Engineer: The target is a YqcC-like domain-containing protein from Pseudomonadaceae, and the site spans several helical stretches and neighbouring loops. The binder is a nanobody.

Target sequence: MSGSAALAAALQDLEGELRRWGLWSLESPSAEQLASQLPFCADTLAFEQWLQWVFIPQVEQLLATGAPLPGPCALRPMGEQAFVHLGRRQVDLLAVLARIDRHASTLVD

Starting nanobody: QWQLVESGGGLVQAGGSLRLSCTASGFFLGAYYVGWYRQTAGNEREWVALILIRGTTKYADSVKGRFTISRDNAKNTVYLQMNSLKPEDTAVYYCTARLLLGGPGSIEYWGQGTPVTVSS

Computed backbone of the complex, before any changes:
């Protein structure tokens, strides 16, 4: 399986885990929130909001066009902080984030 | 190598309409958040509209109901349809494209701007 196909599968799994734990929202962030200059929009978005509304759709489009990723991902460490409230439930979610980090590293230009 | 170019500005009478275009070359605009900003002399840029990757749109209160942002990925272009124009809409309009992947991979492009003048 190509690194691109593996990353696409991991993104689908990430959406599944976010939905499973009630972290998938219907209402998009505001334009002001999305204008954040901080990594992950950390001052304006919860990490799961950034994953849903920013990360997943952008990476899907990059993969669809064959474009490389502009830099590495470090999602697992962010998830460890953001999802501590889930306790043991976070295990599968963090494992998916680690898969994304690993496969994305093979696609950075 | 890469460019983001606005066009479609000009002089129009109040109550009129214009359609601005923002076309990318050198990268696929469909992977980017695209926004329109505007600026009058001596002032900071003011956000006008935003379109997300999957099509959700957001607007500043001052333009809701009058302006529509849309995307045509086949032409690598985002549009701002401006209806019921008012003199206070007079500004230089800029489009911007953002790729927000967290960490060092984030990218932001700006166009050079297209002037719009709305006369009374």
């Amino acid at each position: 399986m190509s690194g691109s196909a593996a990353l696409a599968a991991a993104l689908q799994d990430l959406e599944g885990e976010l939905r499973r734990w009630g972290l998938w929202s219907l209402e998009s962030p505001s334009a002001e929130q999305l204008a954040s200059q901080l990594p992950f929009c950390a001052d304006t978005l919860a990490f799961e909001q950034w994953l849903q509304w920013v990360f997943i759709p952008q990476v899907e489009q990059l993969l669809a066009t064959g474009a490389p990723l502009p830099g590495p991902c470090a999602l697992r460490p962010m998830g460890e902080q953001a999802f501590v409230h889930l306790g043991r439930r976070q295990v599968d979610l963090l494992a998916v984030l680690a898969r994304i980090d690993r496969h994305a590293s093979t696609l950075v230009d | 190598q890469w460019q983001l170019v606005e066009s479609g500005g000009g002089l129009v009478q109040a109550g009129g309409s214009l359609r601005l275009s923002c076309t990318a070359s050198g990268f696929f605009l469909g992977a980017y958040y695209v926004g329109w900003y505007r600026q009058t002399a001596g002032n900071e840029r003011e956000w006008v509209a935003l379109i997300l990757i999957r099509g959700t749109t957001k607007y500043a209160d001052s333009v809701k109901g009058r302006f529509t942002i849309s995307r045509d990925n086949a032409k690598n272009t985002v549009y701002l349809q401006m209806n019921s124009l008012k003199p206070e809409d007079t500004a230089v309009y800029y489009c911007t494209a953002r790729l927000l992947l967290g960490g060092p991979g984030s990218i932001e492009y700006w166009g050079q701007g297209t002037p719009v003048t709305v006369s009374s």

Analyst: Every structure and outcome here comes from computation, not from an experiment. Numbering runs sequentially along each chain, without an antibody scheme. Each mutant is compared with the template, the best design so far.

Engineer: The binder's CDR3 Arg98 hydrogen-bonds to the backbone of target Leu34, Ala35 and Ser36, and through its own backbone to target Gln58. Does Arg98Thr leave predicted affinity intact?

Analyst: No, predicted affinity drops sharply. No reliable bound arrangement emerges. Threonine is probably too short to reach that stretch of target backbone.

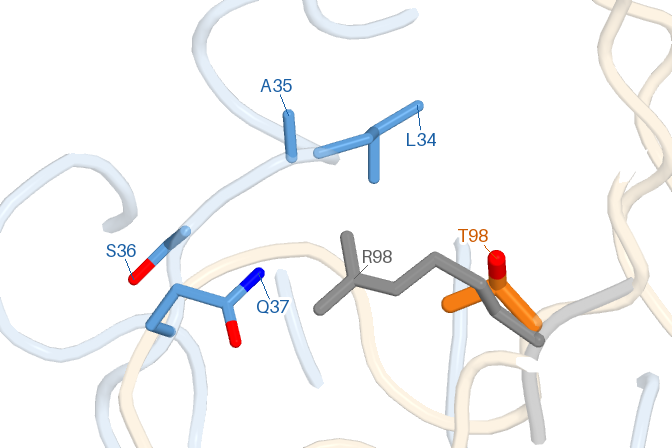
Arg98Thr overlaid on the template's pose, with the old side chain gray, the new one orange, and target Leu34, Ala35, Ser36 and Gln37 blue. The close-ups each come from a single predicted structure, whose polar contacts are dashed; the description keeps to bonds found in a majority of the models.

Engineer: CDR2 Leu50 rests on target Ala31, and CDR3 Leu99 on target Gln58, Leu62 and Pro70. If the binder carried Leu50Arg + Leu99Ile, would its modelled binding get stronger?

Analyst: No, it is predicted to weaken greatly instead, and the binder's placement becomes uncertain. A charge at a nonpolar contact could be responsible, as could isoleucine's different branching; this pair cannot separate them.

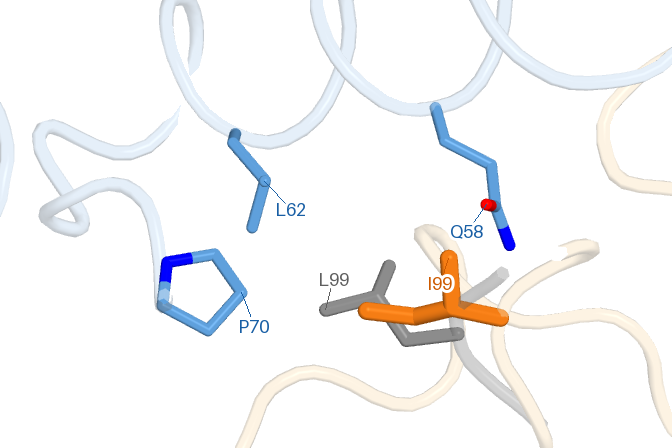
Leu99Ile overlaid on the template's pose, with target Gln58, Leu62 and Pro70.

Engineer: In CDR3, Pro104 only grazes target Pro72, and Gly105 brushes target Pro70 and Gly71. Hypothetically, would Pro104Ile + Gly105Leu make binding worse or better?

Analyst: Worse, by prediction, with no dependable pose. Such light contacts explain little, but proline's rigidity or glycine's flexibility may help shape the loop.

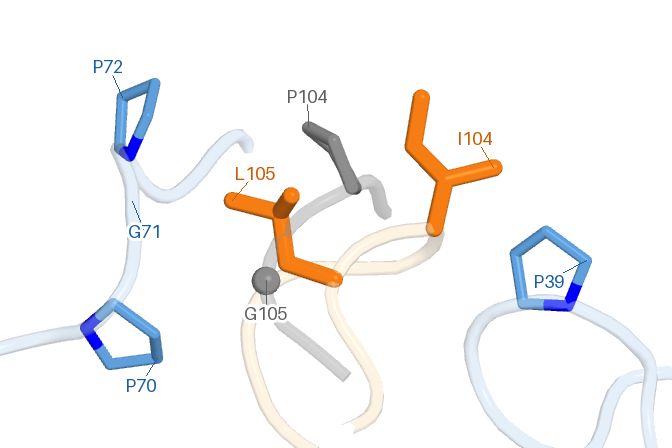
Pro104Ile + Gly105Leu beside target Pro39, Pro70, Gly71 and Pro72.

Engineer: Does Leu99Gln alone, at the binder's contact with target Gln58, Leu62 and Pro70, preserve the expected affinity?

Analyst: No, expected affinity falls steeply, and the complex is poorly defined. Glutamine is close to leucine in size, so its polar amide likely suits this largely nonpolar patch badly.

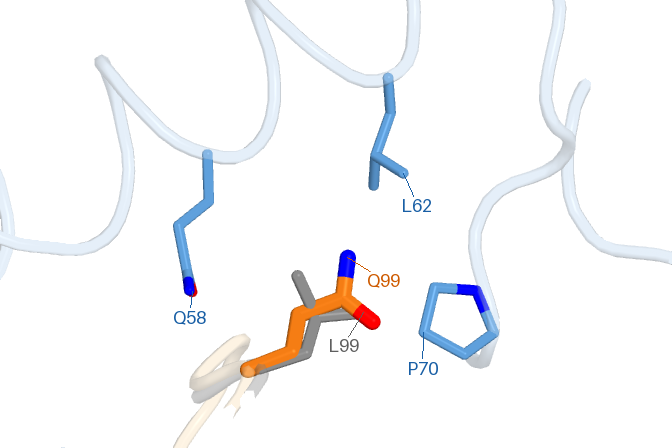
Leu99Gln overlaid on the template's pose, with target Gln58, Leu62 and Pro70.

Engineer: In CDR1, Gly30 hardly meets target Gln61, while Tyr33 lies against target Leu34 and Val54 and hydrogen-bonds to the backbone of Trp53. With Gly30Ser + Tyr33Ile, would predicted binding get stronger?

Analyst: Yes, it is predicted to get much stronger, and this becomes the template. Binder Ser30 hydrogen-bonds to target Gln61, while Ile33 only skims target Val54 and Gln58. The new bond may help, or removing a bulky ring may let the binder settle better. Neither substitution can be credited alone.

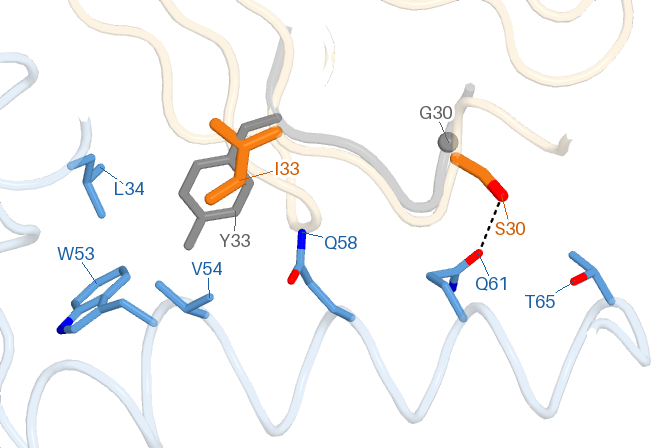
Gly30Ser + Tyr33Ile with target Leu34, Trp53, Val54, Gln58 and Gln61.

Engineer: In this template, binder Arg98 still bonds to the backbone of target Leu34 and Ser36 and leans on Ala35. Would Arg98Phe make binding worse or better?

Analyst: Far worse, as computed, with no trustworthy placement. Phenylalanine supplies bulk, but its ring cannot donate the hydrogen bonds that this backbone seems to need.

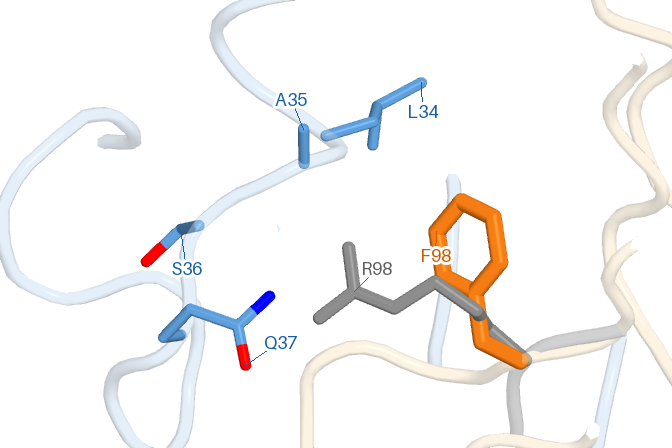
Arg98Phe overlaid on the template's pose, with target Leu34, Ala35 and Ser36.

Engineer: Binder Leu99 still sits against target Gln58, Leu62 and Pro70. Does Leu99Arg leave modelled affinity intact?

Analyst: No, modelled affinity drops heavily, and no new contacts can be assigned with confidence. Burying a long, charged side chain against leucine and proline is probably costly.

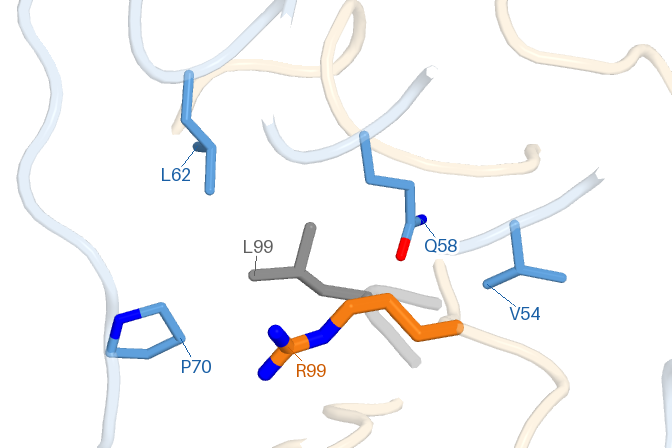
Leu99Arg overlaid on the template's pose, with target Val54, Gln58, Leu62 and Pro70.

Engineer: CDR2 Arg54 lies against target Pro57 and forms a salt bridge with Glu60. If the binder carried Arg54Asn, would computed binding strengthen?

Analyst: No, it is expected to weaken greatly instead. The pose is uncertain. Asparagine is short and neutral, so it cannot form the salt bridge and probably covers less of the proline.

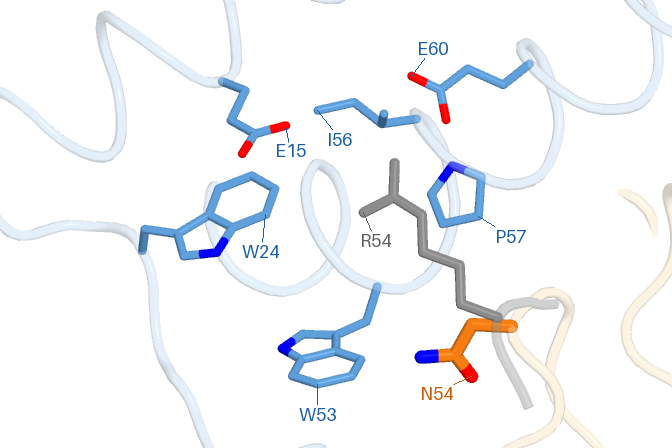
Arg54Asn with target Trp53, Ile56, Pro57 and Glu60.

Engineer: CDR1 Phe28 contacts target Thr65. Hypothetically, would Phe28Leu make binding worse or better?

Analyst: Neither better nor worse in the prediction, so the template keeps phenylalanine. Leucine touches the same threonine, which suggests that this contact does not require an aromatic ring.

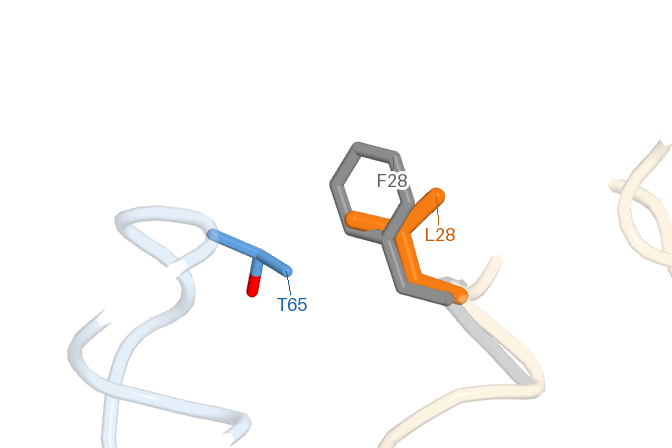
Phe28Leu beside target Thr65.

Engineer: Does predicted affinity hold with Leu99His, which puts a ring where the binder's leucine meets target Gln58, Leu62 and Pro70?

Analyst: No, predicted affinity falls a long way. Of those three partners, histidine keeps only Pro70. Binder Lys58 also loses contact with target Pro29, and binder Arg98 loses its backbone bond to target Gln58. A flat, polar ring apparently fills this space poorly and may shift its neighbours.

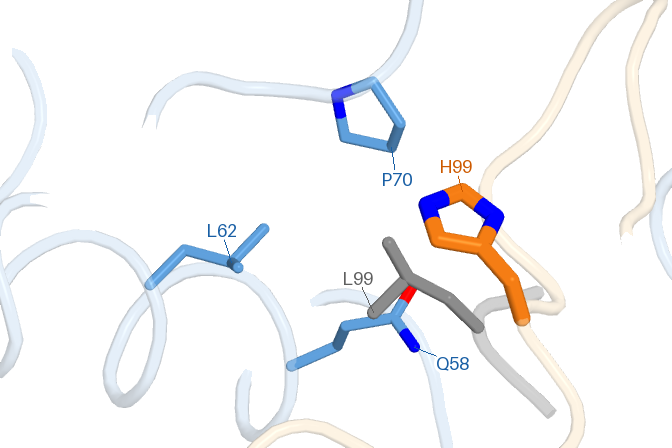
Leu99His with target Gln58, Leu62 and Pro70.

Engineer: CDR2 Leu52 rests against target Trp53 in the current template. With Leu52Gln, would modelled binding get stronger?

Analyst: No, modelled binding would become much weaker, without a well-defined complex. The likely cost is placing an amide, which favors water, where leucine offers a nonpolar surface to tryptophan.

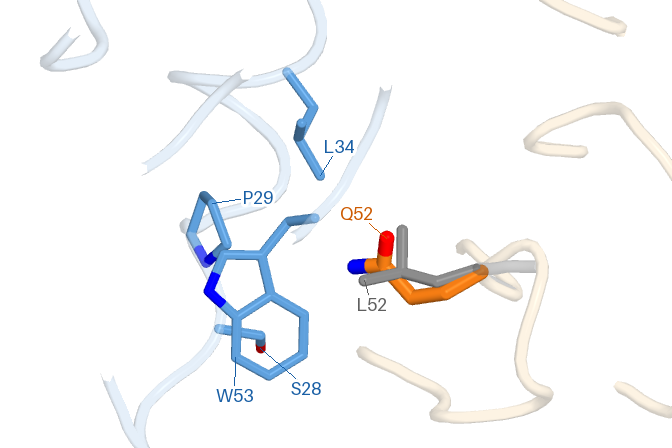
Leu52Gln overlaid on the template's pose, with target Ser28, Pro29, Leu34 and Trp53.

Engineer: Arg98Asn puts another hydrogen-bond donor where the binder's arginine meets the backbone of target Leu34 and Ser36. Would binding be worse or better?

Analyst: Much worse, the prediction says, and it cannot place the binder reliably. Polarity alone seems insufficient, since asparagine lacks both arginine's reach and its charge.

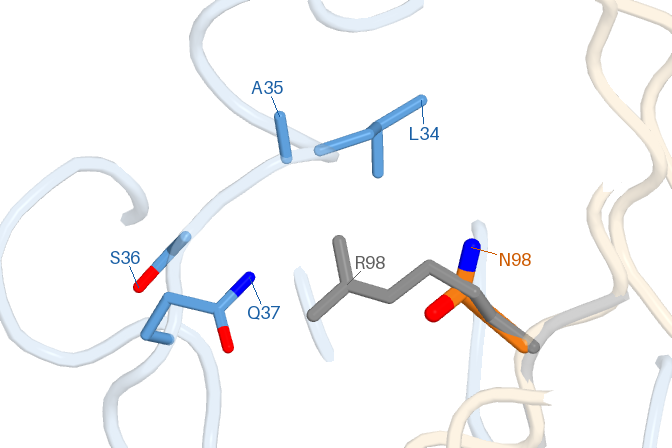
Arg98Asn overlaid on the template's pose, with target Leu34, Ala35 and Ser36.

Engineer: Arg98Tyr + Ile107Arg replaces that same backbone-bonding arginine and adds one at CDR3 Ile107, which touches target Pro70. Is computed affinity left intact?

Analyst: No, computed affinity drops sharply, with no credible pose. The other substitutions at binder position 98 suggest that losing its arginine is enough to explain this, so the effect of Ile107Arg remains unknown.

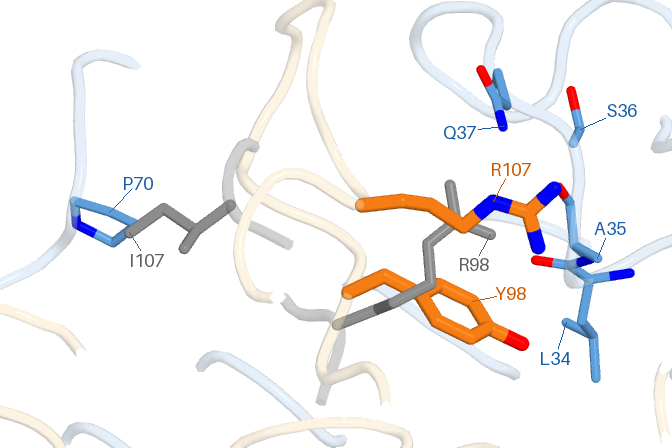
Arg98Tyr + Ile107Arg with target Leu34, Ala35, Ser36 and Pro70.

Engineer: Binder Ser30 hydrogen-bonds to target Gln61. If CDR1 carried Ser30Phe, would predicted binding get stronger?

Analyst: No, it is predicted to weaken greatly instead. The ring lies against target Gln61 and Thr65, but the hydrogen bond is gone, and binder Lys58 loses its packing against target Pro29 and Ser30. A small polar residue seems to fit better here, while bulk may tilt the binder.

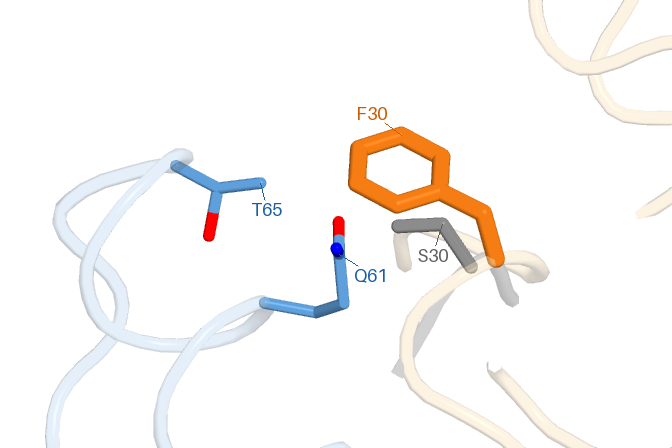
Ser30Phe beside target Gln61 and Thr65.

Engineer: CDR3 Leu101 nestles against target Phe55, Val59 and Pro70. Hypothetically, would Leu101Tyr make binding worse or better?

Analyst: Better, as modelled, and it joins the template. Tyrosine keeps target Phe55 and Pro70, gives up Val59, and both touches Gly71 and hydrogen-bonds to its backbone. Binder Ser30 also gains packing against target Gln61. Backbone bonds are lost from binder Ala31 and Arg98 to target Gln58, and from binder Leu100 to target Trp50. A ring that both packs and anchors a polar tip plausibly outweighs those losses.

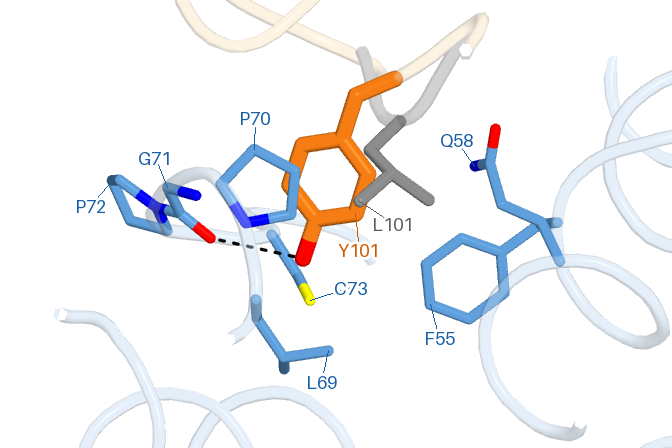
Leu101Tyr with target Phe55, Gln58, Pro70 and Gly71.

Engineer: CDR2 Ile53 contacts target Pro57 and Gln58. Does Ile53Val leave predicted affinity intact?

Analyst: Predicted affinity actually increases, so valine is carried forward. It retains only the Pro57 contact, while binder Lys58 gains a hydrogen bond to the backbone of target Pro29. The local contacts do not explain the gain, though a smaller side chain may let CDR2 seat more comfortably.

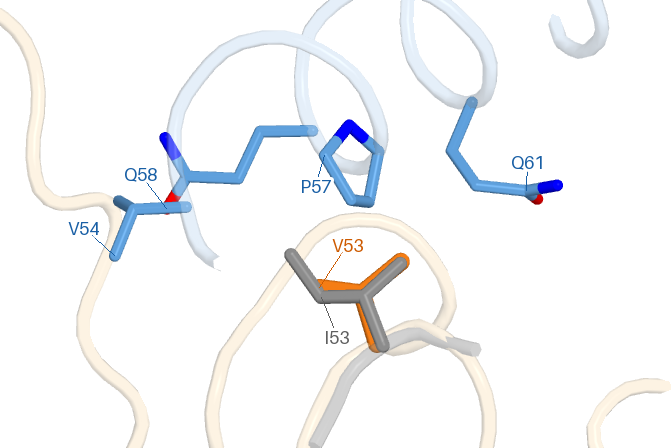
Ile53Val with target Val54, Pro57, Gln58 and Gln61.

Engineer: Binder Arg98 still holds the backbone of target Leu34 and Ser36 and touches Ala35. If this updated template carried Arg98Asn, would computed binding get stronger?

Analyst: No, computed binding would again be far weaker. Asparagine makes no consistent contact with the target, which supports the idea that this position needs reach.

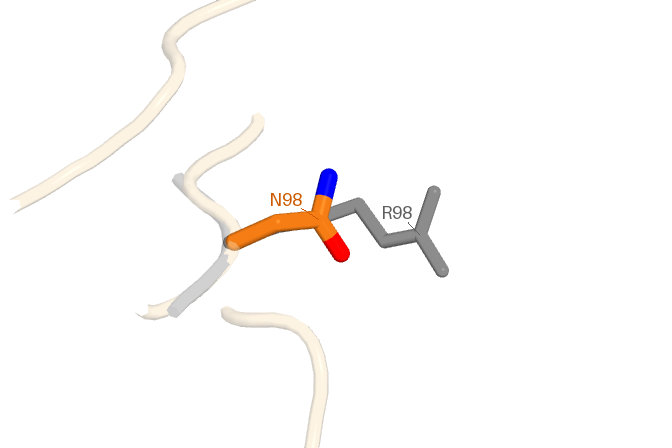
Arg98Asn, with the template laid onto the mutant's pose.

Engineer: Binder Tyr101 touches target Phe55 and Pro70 and bonds to Gly71, while its CDR3 neighbour Gly102 just brushes target Phe40 and Trp50. Would Tyr101Val + Gly102Glu make binding worse or better?

Analyst: Far worse, by prediction. Valine contacts target Phe55 and Val59 and bonds through its backbone to Gln58, while glutamate scarcely reaches target Pro39 and Pro70. Binder Ala31 and Arg98 regain their backbone bonds to target Gln58, but binder Lys58 loses its bond to target Pro29. Losing tyrosine's hold on Gly71 could be the cause, as could replacing a flexible glycine with a charged residue.

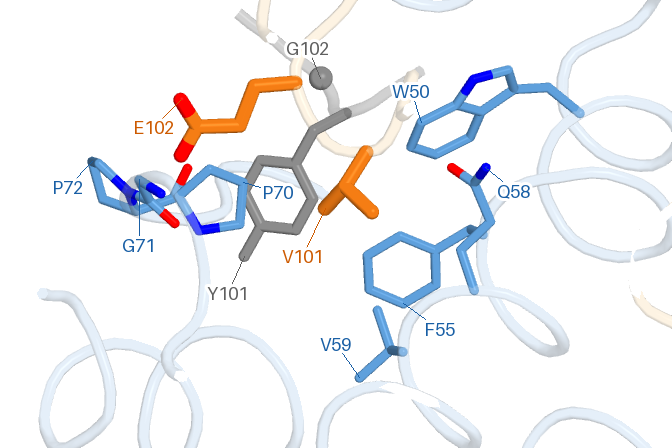
Tyr101Val + Gly102Glu with target Trp50, Phe55, Gln58, Val59, Pro70 and Gly71.

Engineer: Which design ranks highest overall?

Analyst: The one carrying Gly30Ser + Tyr33Ile + Ile53Val + Leu101Tyr. It is predicted to bind far better than the start, with a confidently modelled interface.

Its sequence: QWQLVESGGGLVQAGGSLRLSCTASGFFLSAYIVGWYRQTAGNEREWVALILVRGTTKYADSVKGRFTISRDNAKNTVYLQMNSLKPEDTAVYYCTARLLYGGPGSIEYWGQGTPVTVSS

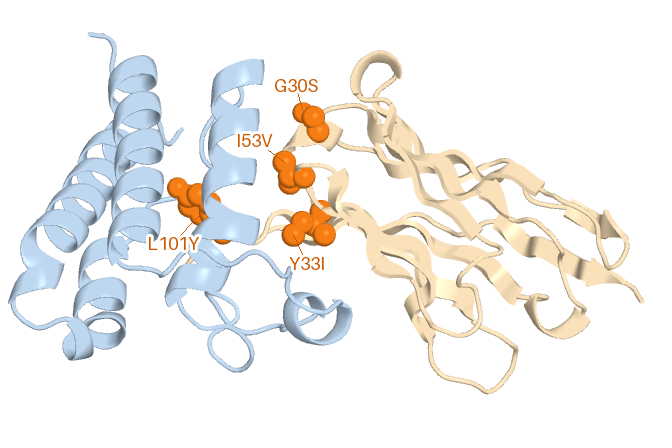
The whole final complex, with the target pale blue, the binder pale orange, and side chains that differ from the start as orange spheres.

Engineer: What does this target want from a binder?

Analyst: In CDR3, the predictions favor a long hydrogen-bond donor, Arg98, reaching the backbone of target Leu34 and Ser36, and a nonpolar Leu99 against target Gln58, Leu62 and Pro70. Binder Tyr101 combines packing against target Phe55 and Pro70 with a bond to the Gly71 backbone.

In CDR2, they favor a nonpolar Leu52, a compact Val53 against target Pro57, and a positive Arg54 paired with target Glu60. In CDR1, they favor a small, polar Ser30 beside target Gln61, together with Ile33, whose separate contribution is unknown. Binder position 28 accepts either phenylalanine or leucine.

On the binder, the predictions argue against short or aromatic side chains at 98, polar or charged ones at 99, amides at 52 or 54, and a bulky ring at 30. Replacing CDR3's glycines or proline also looks risky, although that evidence comes only from paired substitutions.